Engineer: The surface this nanobody covers is a patch of helices and loops on YDL144C, an uncharacterized Saccharomyces cerevisiae protein. Numbering is sequential along each chain, with no antibody scheme.

Target: MSRILVIGAGGVGVITALSLWLKKESDVSLVVRSDYDRVLKHGYTIESCDYGRLEGWRPHHIYSSVEDAASAADNQGYNYIVVTTKNIIDGPVNSRVSNIIRPVLEKNKELHGPQLTTHILLVQNGIDIEKEIWAEFPREQYRYTVLSGIQLIGSTKIGSGHISQVGQDHLSCGAFDPQDAAAIQAANDFVRMYSNEGQNFVEFDPRVRYSRWKKLLYNAAINTSTALVGLDVPRCLEFGVNKKSTEIEVFHPAMREIIAIAASEGIIIEEEFITMFTEITRKKVFKPSMCVDCEKGQLMELEVILGNPIRIAKRNGVATPTLSILYNLLVLVQAKLKERKGLLKFDEKTATLVDE

Starting binder: QLQLVESGGGLVQAGGSLRLSCTASGSTEAMGWFRQGPGKEREFVAVISGSGGKTYYVDSVKGRFTISRDNAKNTLYLQMNSLKSEDTAVYYCAARGYEGWYFDYWGKGTRVTVSS

Backbone model:
Amino acid sequence: MSRILVIGAGGVGVITALSLWLKKESDVSLVVRSDYDRVLKHGYTIESCDYGRLEGWRPHHIYSSVEDAASAADNQGYNYIVVTTKNIIDGPVNSRVSNIIRPVLEKNKELHGPQLTTHILLVQNGIDIEKEIWAEFPREQYRYTVLSGIQLIGSTKIGSGHISQVGQDHLSCGAFDPQDAAAIQAANDFVRMYSNEGQNFVEFDPRVRYSRWKKLLYNAAINTSTALVGLDVPRCLEFGVNKKSTEIEVFHPAMREIIAIAASEGIIIEEEFITMFTEITRKKVFKPSMCVDCEKGQLMELEVILGNPIRIAKRNGVATPTLSILYNLLVLVQAKLKERKGLLKFDEKTATLVDE
Amino acid sequence: QLQLVESGGGLVQAGGSLRLSCTASGSTEAMGWFRQGPGKEREFVAVISGSGGKTYYVDSVKGRFTISRDNAKNTLYLQMNSLKSEDTAVYYCAARGYEGWYFDYWGKGTRVTVSS
Repeated sequence: MSRILVIGAGGVGVITALSLWLKKESDVSLVVRSDYDRVLKHGYTIESCDYGRLEGWRPHHIYSSVEDAASAADNQGYNYIVVTTKNIIDGPVNSRVSNIIRPVLEKNKELHGPQLTTHILLVQNGIDIEKEIWAEFPREQYRYTVLSGIQLIGSTKIGSGHISQVGQDHLSCGAFDPQDAAAIQAANDFVRMYSNEGQNFVEFDPRVRYSRWKKLLYNAAINTSTALVGLDVPRCLEFGVNKKSTEIEVFHPAMREIIAIAASEGIIIEEEFITMFTEITRKKVFKPSMCVDCEKGQLMELEVILGNPIRIAKRNGVATPTLSILYNLLVLVQAKLKERKGLLKFDEKTATLVDE
Repeated sequence: QLQLVESGGGLVQAGGSLRLSCTASGSTEAMGWFRQGPGKEREFVAVISGSGGKTYYVDSVKGRFTISRDNAKNTLYLQMNSLKSEDTAVYYCAARGYEGWYFDYWGKGTRVTVSS
């Protein structure tokens, strides 16, 4: 029986924990920070297009912190760590994924030494998100695999202990290292444990890098543009000059630049996906996740969605005029969000940053 | 260590053609061409999949350059037609090994000069 720790109790994390719990093949733990007391006492209220309505629901275990989850994992340890938090690499140091998961990895190593392989599943947007894990946890000292989860789901925390899922759960799960047999097996096992026949859609992903670069067409062009202007996709398209300029002058050029960057890394994405991603939400009046995060005053996944591809483009000599404008404007939006959170301070008397 | 050796560079008149070759010492996944013009940073030109079934070209060379490969010979080609002075550069072959995630293997380059 696999022991699974889900880190992050937003809309994605709670539905992830629910799907694993419903399958009855796993011992499911969830880290619930600010909502811990509410969920401990009353459980979750969940309205799910996939799983129906639930009231008073809890996974097998809940914890108020990763440190508490690591301590409570007596002599057993966790087989899977599922990270569903936003990956804000330009945020506080303690929000880095490596720092978030370190207590669990250290406890697993203390309890089992090399006998337990820890499977780290990153259910986060962007590219190059696995590199921090490989850099921070040398394979000589830690036994682990790194897995990719690409989740297309419309799930939102609408209140303390309240989750609304209006978009069907689609998860693609695979190994970041396509030659790591243990990672491939662990990804296939997770697909089996997550699958609820007829209620969700989950598949093994044999080409994680291709899939992440492909999804980046939407994230880097559309999530970013909608977040910058605070509009849903249909409005962005209809409000454009002659109802055309947004797609012709913003979305398509940004997507073409991503295709060029991916190609410079040896990953060839078909140009037909530019049209597919432009049309897939044209008639769906809702805001993509980055736009929603920005409206809630939360930091955006800016570096893994735009910063990392732009840095690759610079190394490889690929021009990114559209992405660079989007990135630099969103850097200002991110700074505004950081200032409101107290992570950045501007001295209005001197017109300079404090503590730079 | 995978070795890549380019050949076929030279001096050519504008509007002319050249064919570059790159021989790899073993099998590779994706292969590509990069170039570095005088006083410029290295830039991506074109890539071909391991099987040879898919290609990509930057806009500045699309329609003029053709990338191809012969996997039996471990050889990559770049057919360059309708050459322009802007194509003057050292051309580098790059390859991704089956064990790697990136273009980790590079040739030393072959010089192409396009005279007006």

Analyst: Every effect rests on a computed assessment of a predicted interface; neither structures nor outcomes are measured. Each mutant is compared with the template, the best design so far.

Engineer: Binder Tyr102 rests against target Lys131 and Arg209. Would tyrosine 102 to asparagine compromise the hold?

Analyst: Unlikely; the predicted hold stays about the same, so the template stands. The binder shifts and Asn102 hydrogen-bonds to target Arg209, perhaps offsetting the lost packing.

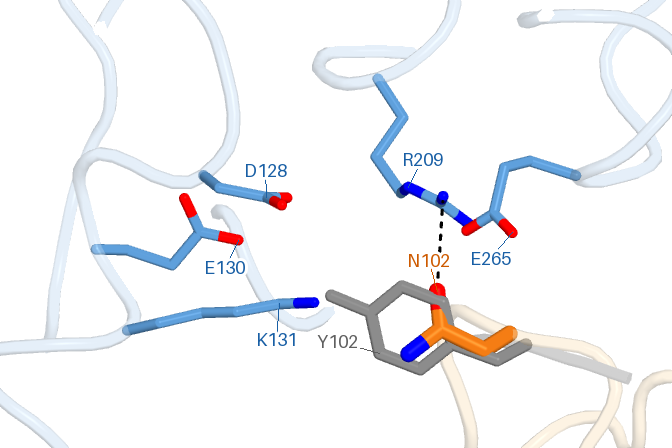
Tyrosine 102 to asparagine, old side chain gray and new orange, with target residues including Lys131 and Arg209 in blue. In every panel, a dashed line is a polar contact in that particular model; the discussion ignores those that don't recur across predictions.

Engineer: Binder Ala95 has no steady contact. Would alanine 95 to arginine, with tyrosine 102 to serine, improve on the template?

Analyst: No, a large predicted setback. No reliable pose emerges, so contacts cannot explain it or single out either mutation.

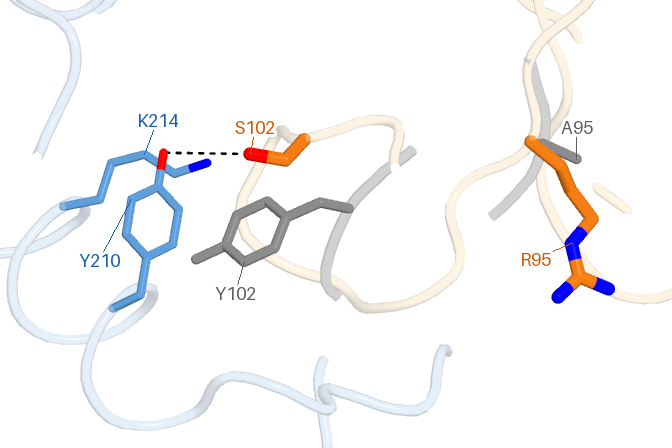
Alanine 95 to arginine and tyrosine 102 to serine, old binder overlaid on the new pose, with target Tyr210 and Lys214.

Engineer: Binder Arg96 lies near the like-charged target Arg209, and Tyr98 makes a backbone hydrogen bond with target Gln179. Do arginine 96 to asparagine and tyrosine 98 to asparagine improve or worsen binding?

Analyst: They worsen predicted binding greatly. The binder's placement becomes uncertain, leaving the cause unclear.

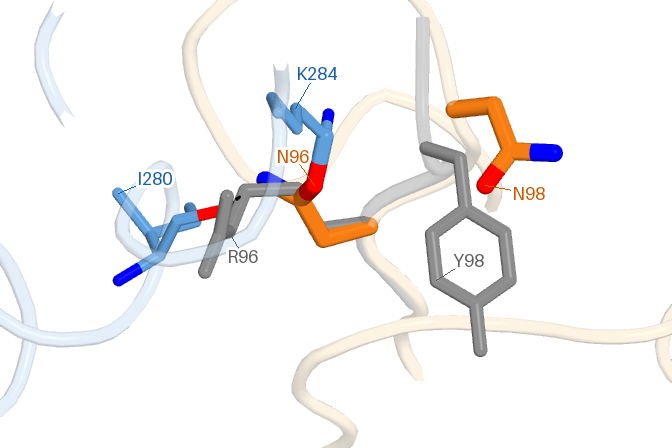
Arginine 96 and tyrosine 98 to asparagine, old binder overlaid on the new pose, with target Ile280 and Lys284.

Engineer: Rate tyrosine 98 to tryptophan with tyrosine 102 to serine, replacing the rings by target Gln179 and Arg209: positive, negative or null?

Analyst: Strongly positive for predicted affinity; this becomes the template. Trp98 lies against target Gln179, Ser102 grazes target Arg209 and Glu265, and binder Arg96 gains a hydrogen bond to the target's Gly266 backbone. A smaller residue at 102 may let the loop settle, though neither mutation is isolated.

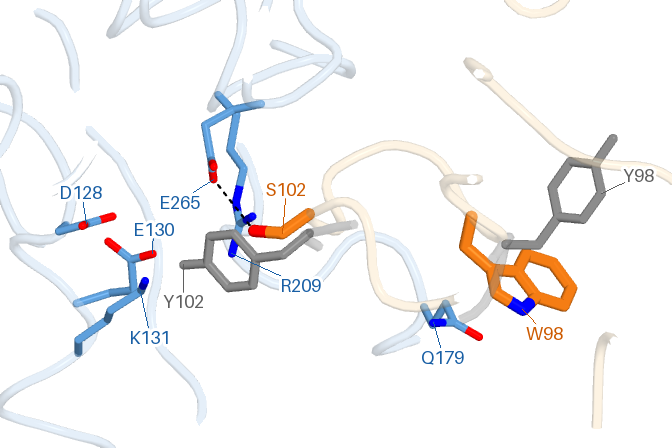
Tyrosine 98 to tryptophan and tyrosine 102 to serine, with target Gln179, Arg209 and Glu265.

Engineer: Binder Ala30 touches target Gly266. Would alanine 30 to serine, plus tryptophan 98 to tyrosine beside target Gln179, loosen the hold?

Analyst: Unlikely; the modelled hold is similar, and the template stays. Ser30 hydrogen-bonds to the target's Gly266 backbone while binder Arg96 loses that bond, possibly an even trade. Tyr98 only brushes target Pro178, so tryptophan seems dispensable.

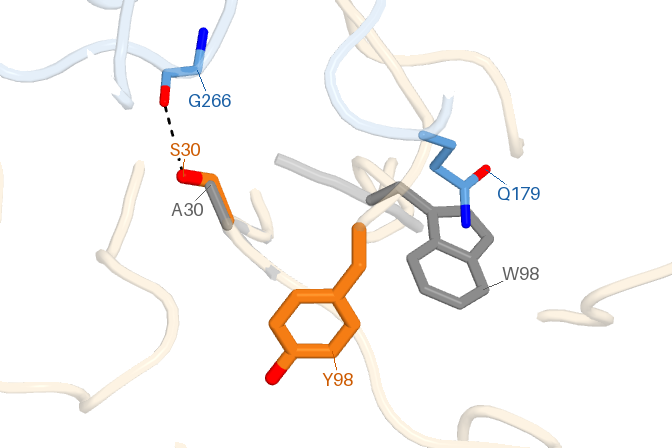
Alanine 30 to serine and tryptophan 98 to tyrosine, with target Gln179 and Gly266.

Engineer: Binder Glu99 grazes target Pro178, and Gly100 has a backbone hydrogen bond with target Arg209. Would tryptophan 98 to tyrosine, glutamate 99 to glycine and glycine 100 to aspartate be an improvement?

Analyst: Yes, a slight predicted one, and all three carry forward. Tyr98 packs against target Gln179 with a backbone hydrogen bond, Gly99 skims that target loop, and Asp100 has no steady partner. The binder's loop may simply sit better.

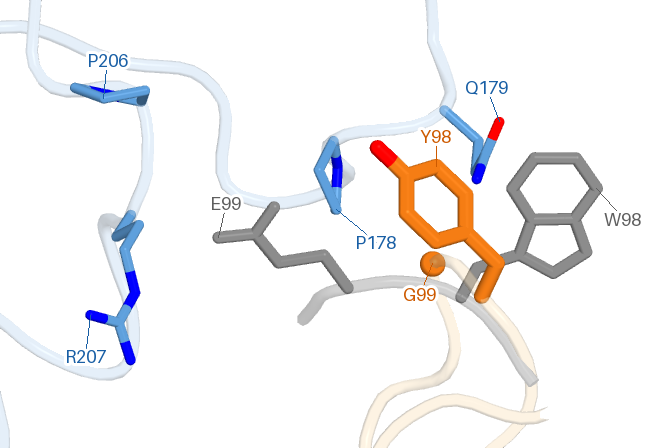
Glutamate 99 to glycine and tryptophan 98 to tyrosine, with target Pro178 and Gln179.

Engineer: Binder Lys54 lies on target Ile268, near Arg207, and salt-bridges to Glu270. Does lysine 54 to threonine, with tyrosine 98 to threonine by target Gln179, help or hurt?

Analyst: It hurts predicted binding badly. Thr54 still meets target Ile268 but loses the salt bridge, and Thr98 hardly reaches Gln179. Either loss could be responsible.

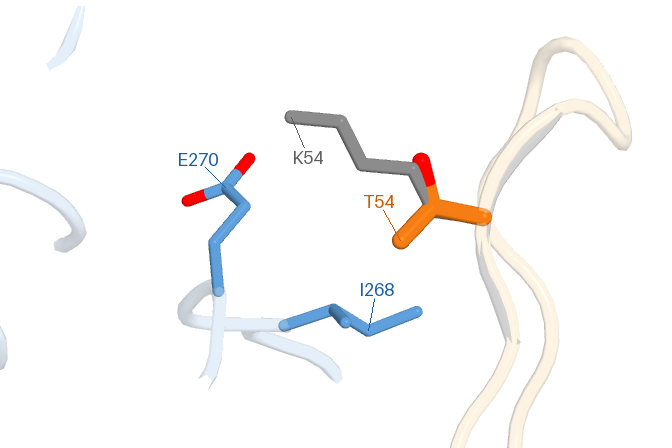
Lysine 54 to threonine, with target Ile268 and Glu270.

Engineer: Binder Tyr56 covers target Ile259, Ala260 and Ala263; Phe103 covers target Ser264 through Gly266; Gly99 skims target Asp177 through Gln179. Rate tyrosine 56 to isoleucine, glycine 99 to histidine and phenylalanine 103 to tryptophan.

Analyst: Strongly negative for expected affinity, with no dependable pose. Disturbed aromatic packing is plausible, but there are no contacts to confirm it.

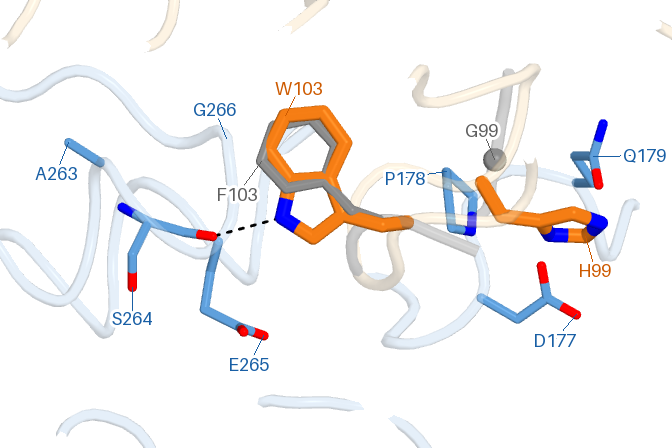
Phenylalanine 103 to tryptophan and glycine 99 to histidine, with target Pro178, Ser264 and Glu265.

Engineer: Would lysine 54 to arginine, at the bridge to target Glu270, weaken the hold alongside glycine 99 to glutamate and aspartate 100 to glycine, where contact is scant?

Analyst: Yes, the predicted hold slips slightly. Arg54 keeps the bridge and adds a hydrogen bond to the target's Ile268 backbone, while Glu99 and Gly100 touch little or nothing. These contacts do not explain the dip.

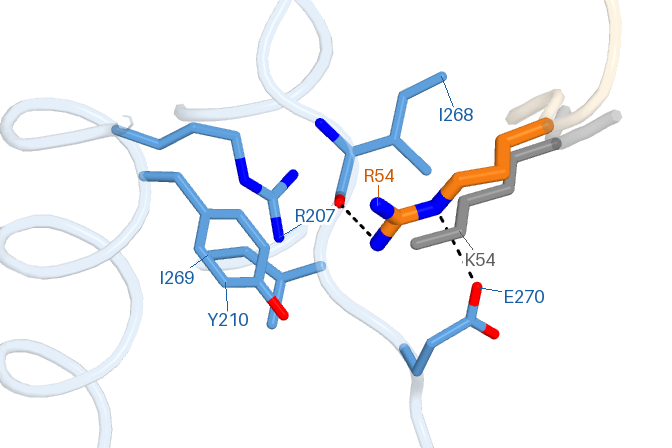
Lysine 54 to arginine, with target Arg207, Ile268 and Glu270.

Engineer: Binder Trp101 contacts target Trp134, Phe176, Asp177 and Arg209. Would tryptophan 101 to arginine, with alanine 30 to serine by target Gly266 and glycine 99 to serine by target Pro178, improve the template?

Analyst: Yes, a predicted improvement, and the new template. Ser30 hydrogen-bonds to the target's Gly266 backbone, and Ser99 brushes target Phe176 through Gln179. Arg101 loses the ring's packing but keeps a backbone hydrogen bond with target Arg209, and binder Asp100 gains another. The added bonds may outweigh the packing, though credit belongs to the set.

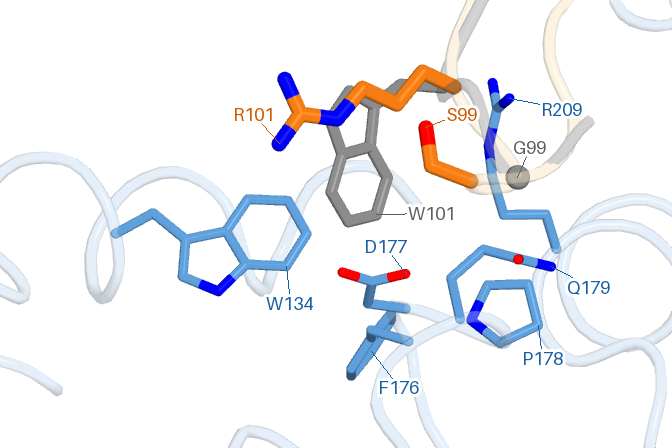
Tryptophan 101 to arginine and glycine 99 to serine, with target Trp134, Phe176 and Arg209.

Engineer: Binder Ser49 grazes target Ile268, and Tyr98 bonds with target Gln179. Do serine 49 to aspartate and tyrosine 98 to tryptophan improve or worsen binding?

Analyst: Neither; the prediction is neutral and the template stays. Asp49 remains peripheral, and Trp98 packs without the bond. Binder Arg101 gains a salt bridge to target Glu130 and contacts with Phe176, while binder Asp100 loses its bond. These changes may cancel.

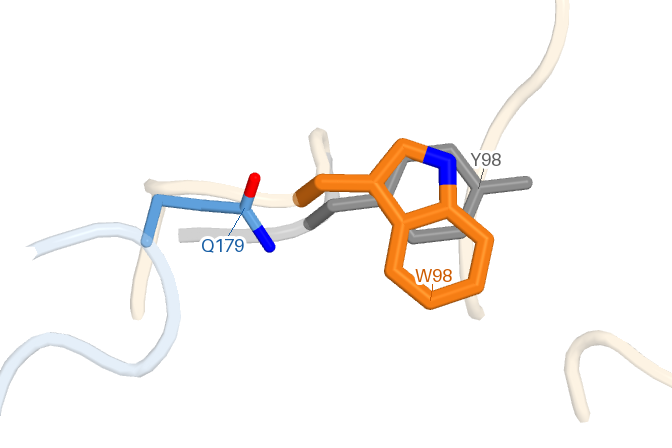
Tyrosine 98 to tryptophan, with target Gln179.

Engineer: Binder Gly50 has no steady contact, Asp100 meets target Pro178 and Arg209, and Phe103 still covers target Ser264 through Gly266. Rate glycine 50 to aspartate, aspartate 100 to glycine and phenylalanine 103 to tryptophan.

Analyst: Negative for predicted affinity, although Trp103 hydrogen-bonds to the target's Ser264 backbone and binder Arg101 pairs with target Asp177. Asp50 finds no partner. Lost packing at 100, or Arg101 nearing the positive target Arg139, might outweigh the gains.

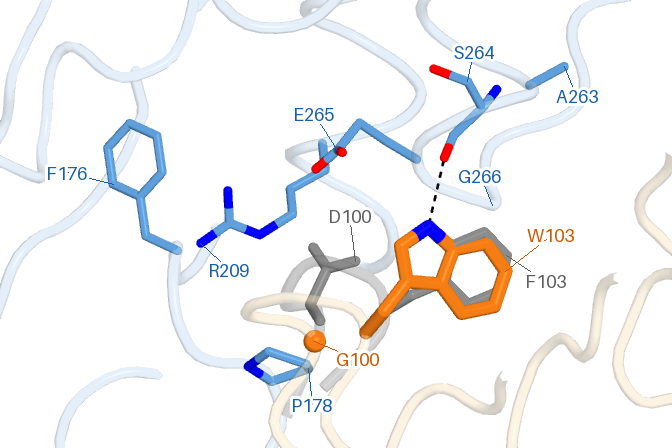
Phenylalanine 103 to tryptophan and aspartate 100 to glycine, with target Pro178, Arg209 and Ser264.

Engineer: Binder Ser30 bonds to target Gly266. Would serine 30 to threonine, again with glycine 50 to aspartate and aspartate 100 to glycine, compromise the hold?

Analyst: Yes, slightly, by prediction. Thr30 preserves serine's contacts and Asp50 makes no steady ones, but Gly100 only grazes target Arg209. Losing Asp100 is a plausible cause, though never tested alone.

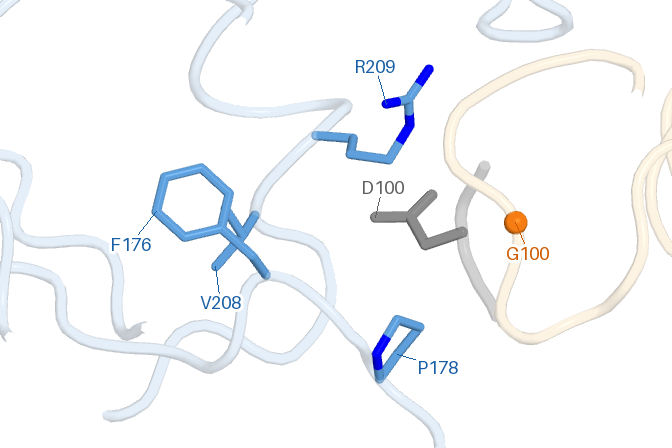
Aspartate 100 to glycine, with target Pro178 and Arg209.

Engineer: Binder Ser102 now hydrogen-bonds to target Glu265. Would swapping in serine 102 to tryptophan be an improvement?

Analyst: No, a large predicted setback. Trp102 trades that bond for packing against target Lys131 and Trp134. Binder Arg101 gains contacts, but Asp100 loses its bond with target Arg209, suggesting that the bulky ring displaces the loop.

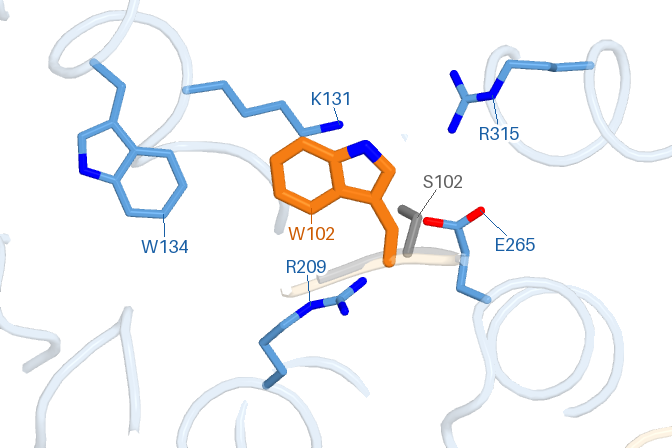
Serine 102 to tryptophan, with target Lys131, Trp134 and Glu265.

Engineer: Which design comes out best?

Analyst: The template carrying alanine 30 to serine, glutamate 99 to serine, glycine 100 to aspartate, tryptophan 101 to arginine and tyrosine 102 to serine. Its interface is confidently modelled, and its predicted binding is far better than at the start.

Final binder: QLQLVESGGGLVQAGGSLRLSCTASGSTESMGWFRQGPGKEREFVAVISGSGGKTYYVDSVKGRFTISRDNAKNTLYLQMNSLKSEDTAVYYCAARGYSDRSFDYWGKGTRVTVSS

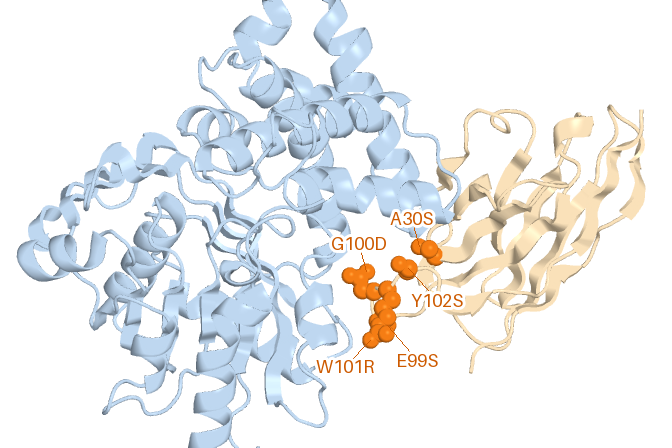
The final complex, target pale blue and binder pale orange, with side chains that differ from the start as orange spheres.

Engineer: What does this target want from a binder?

Analyst: The predictions favor hydrophobic cover from target Ile259 to Ile268, supplied by binder Phe44, Val47, Tyr56 and Phe103, with Phe34 and Phe44 also meeting target Asn316; none of these is varied alone. They favor keeping binder Lys54 opposite target Glu270, and an aromatic residue at 98 against target Gln179.

Nearby, they favor compact hydrogen-bonding residues: binder Ser30 to target Gly266, Asp100 to target Arg209 through a backbone bond, and Ser102 to target Glu265. Binder position 101 need not be aromatic. They disfavor tryptophan at 102, and combinations that put a small polar residue at 98 or tryptophan at 103, even where new contacts appear.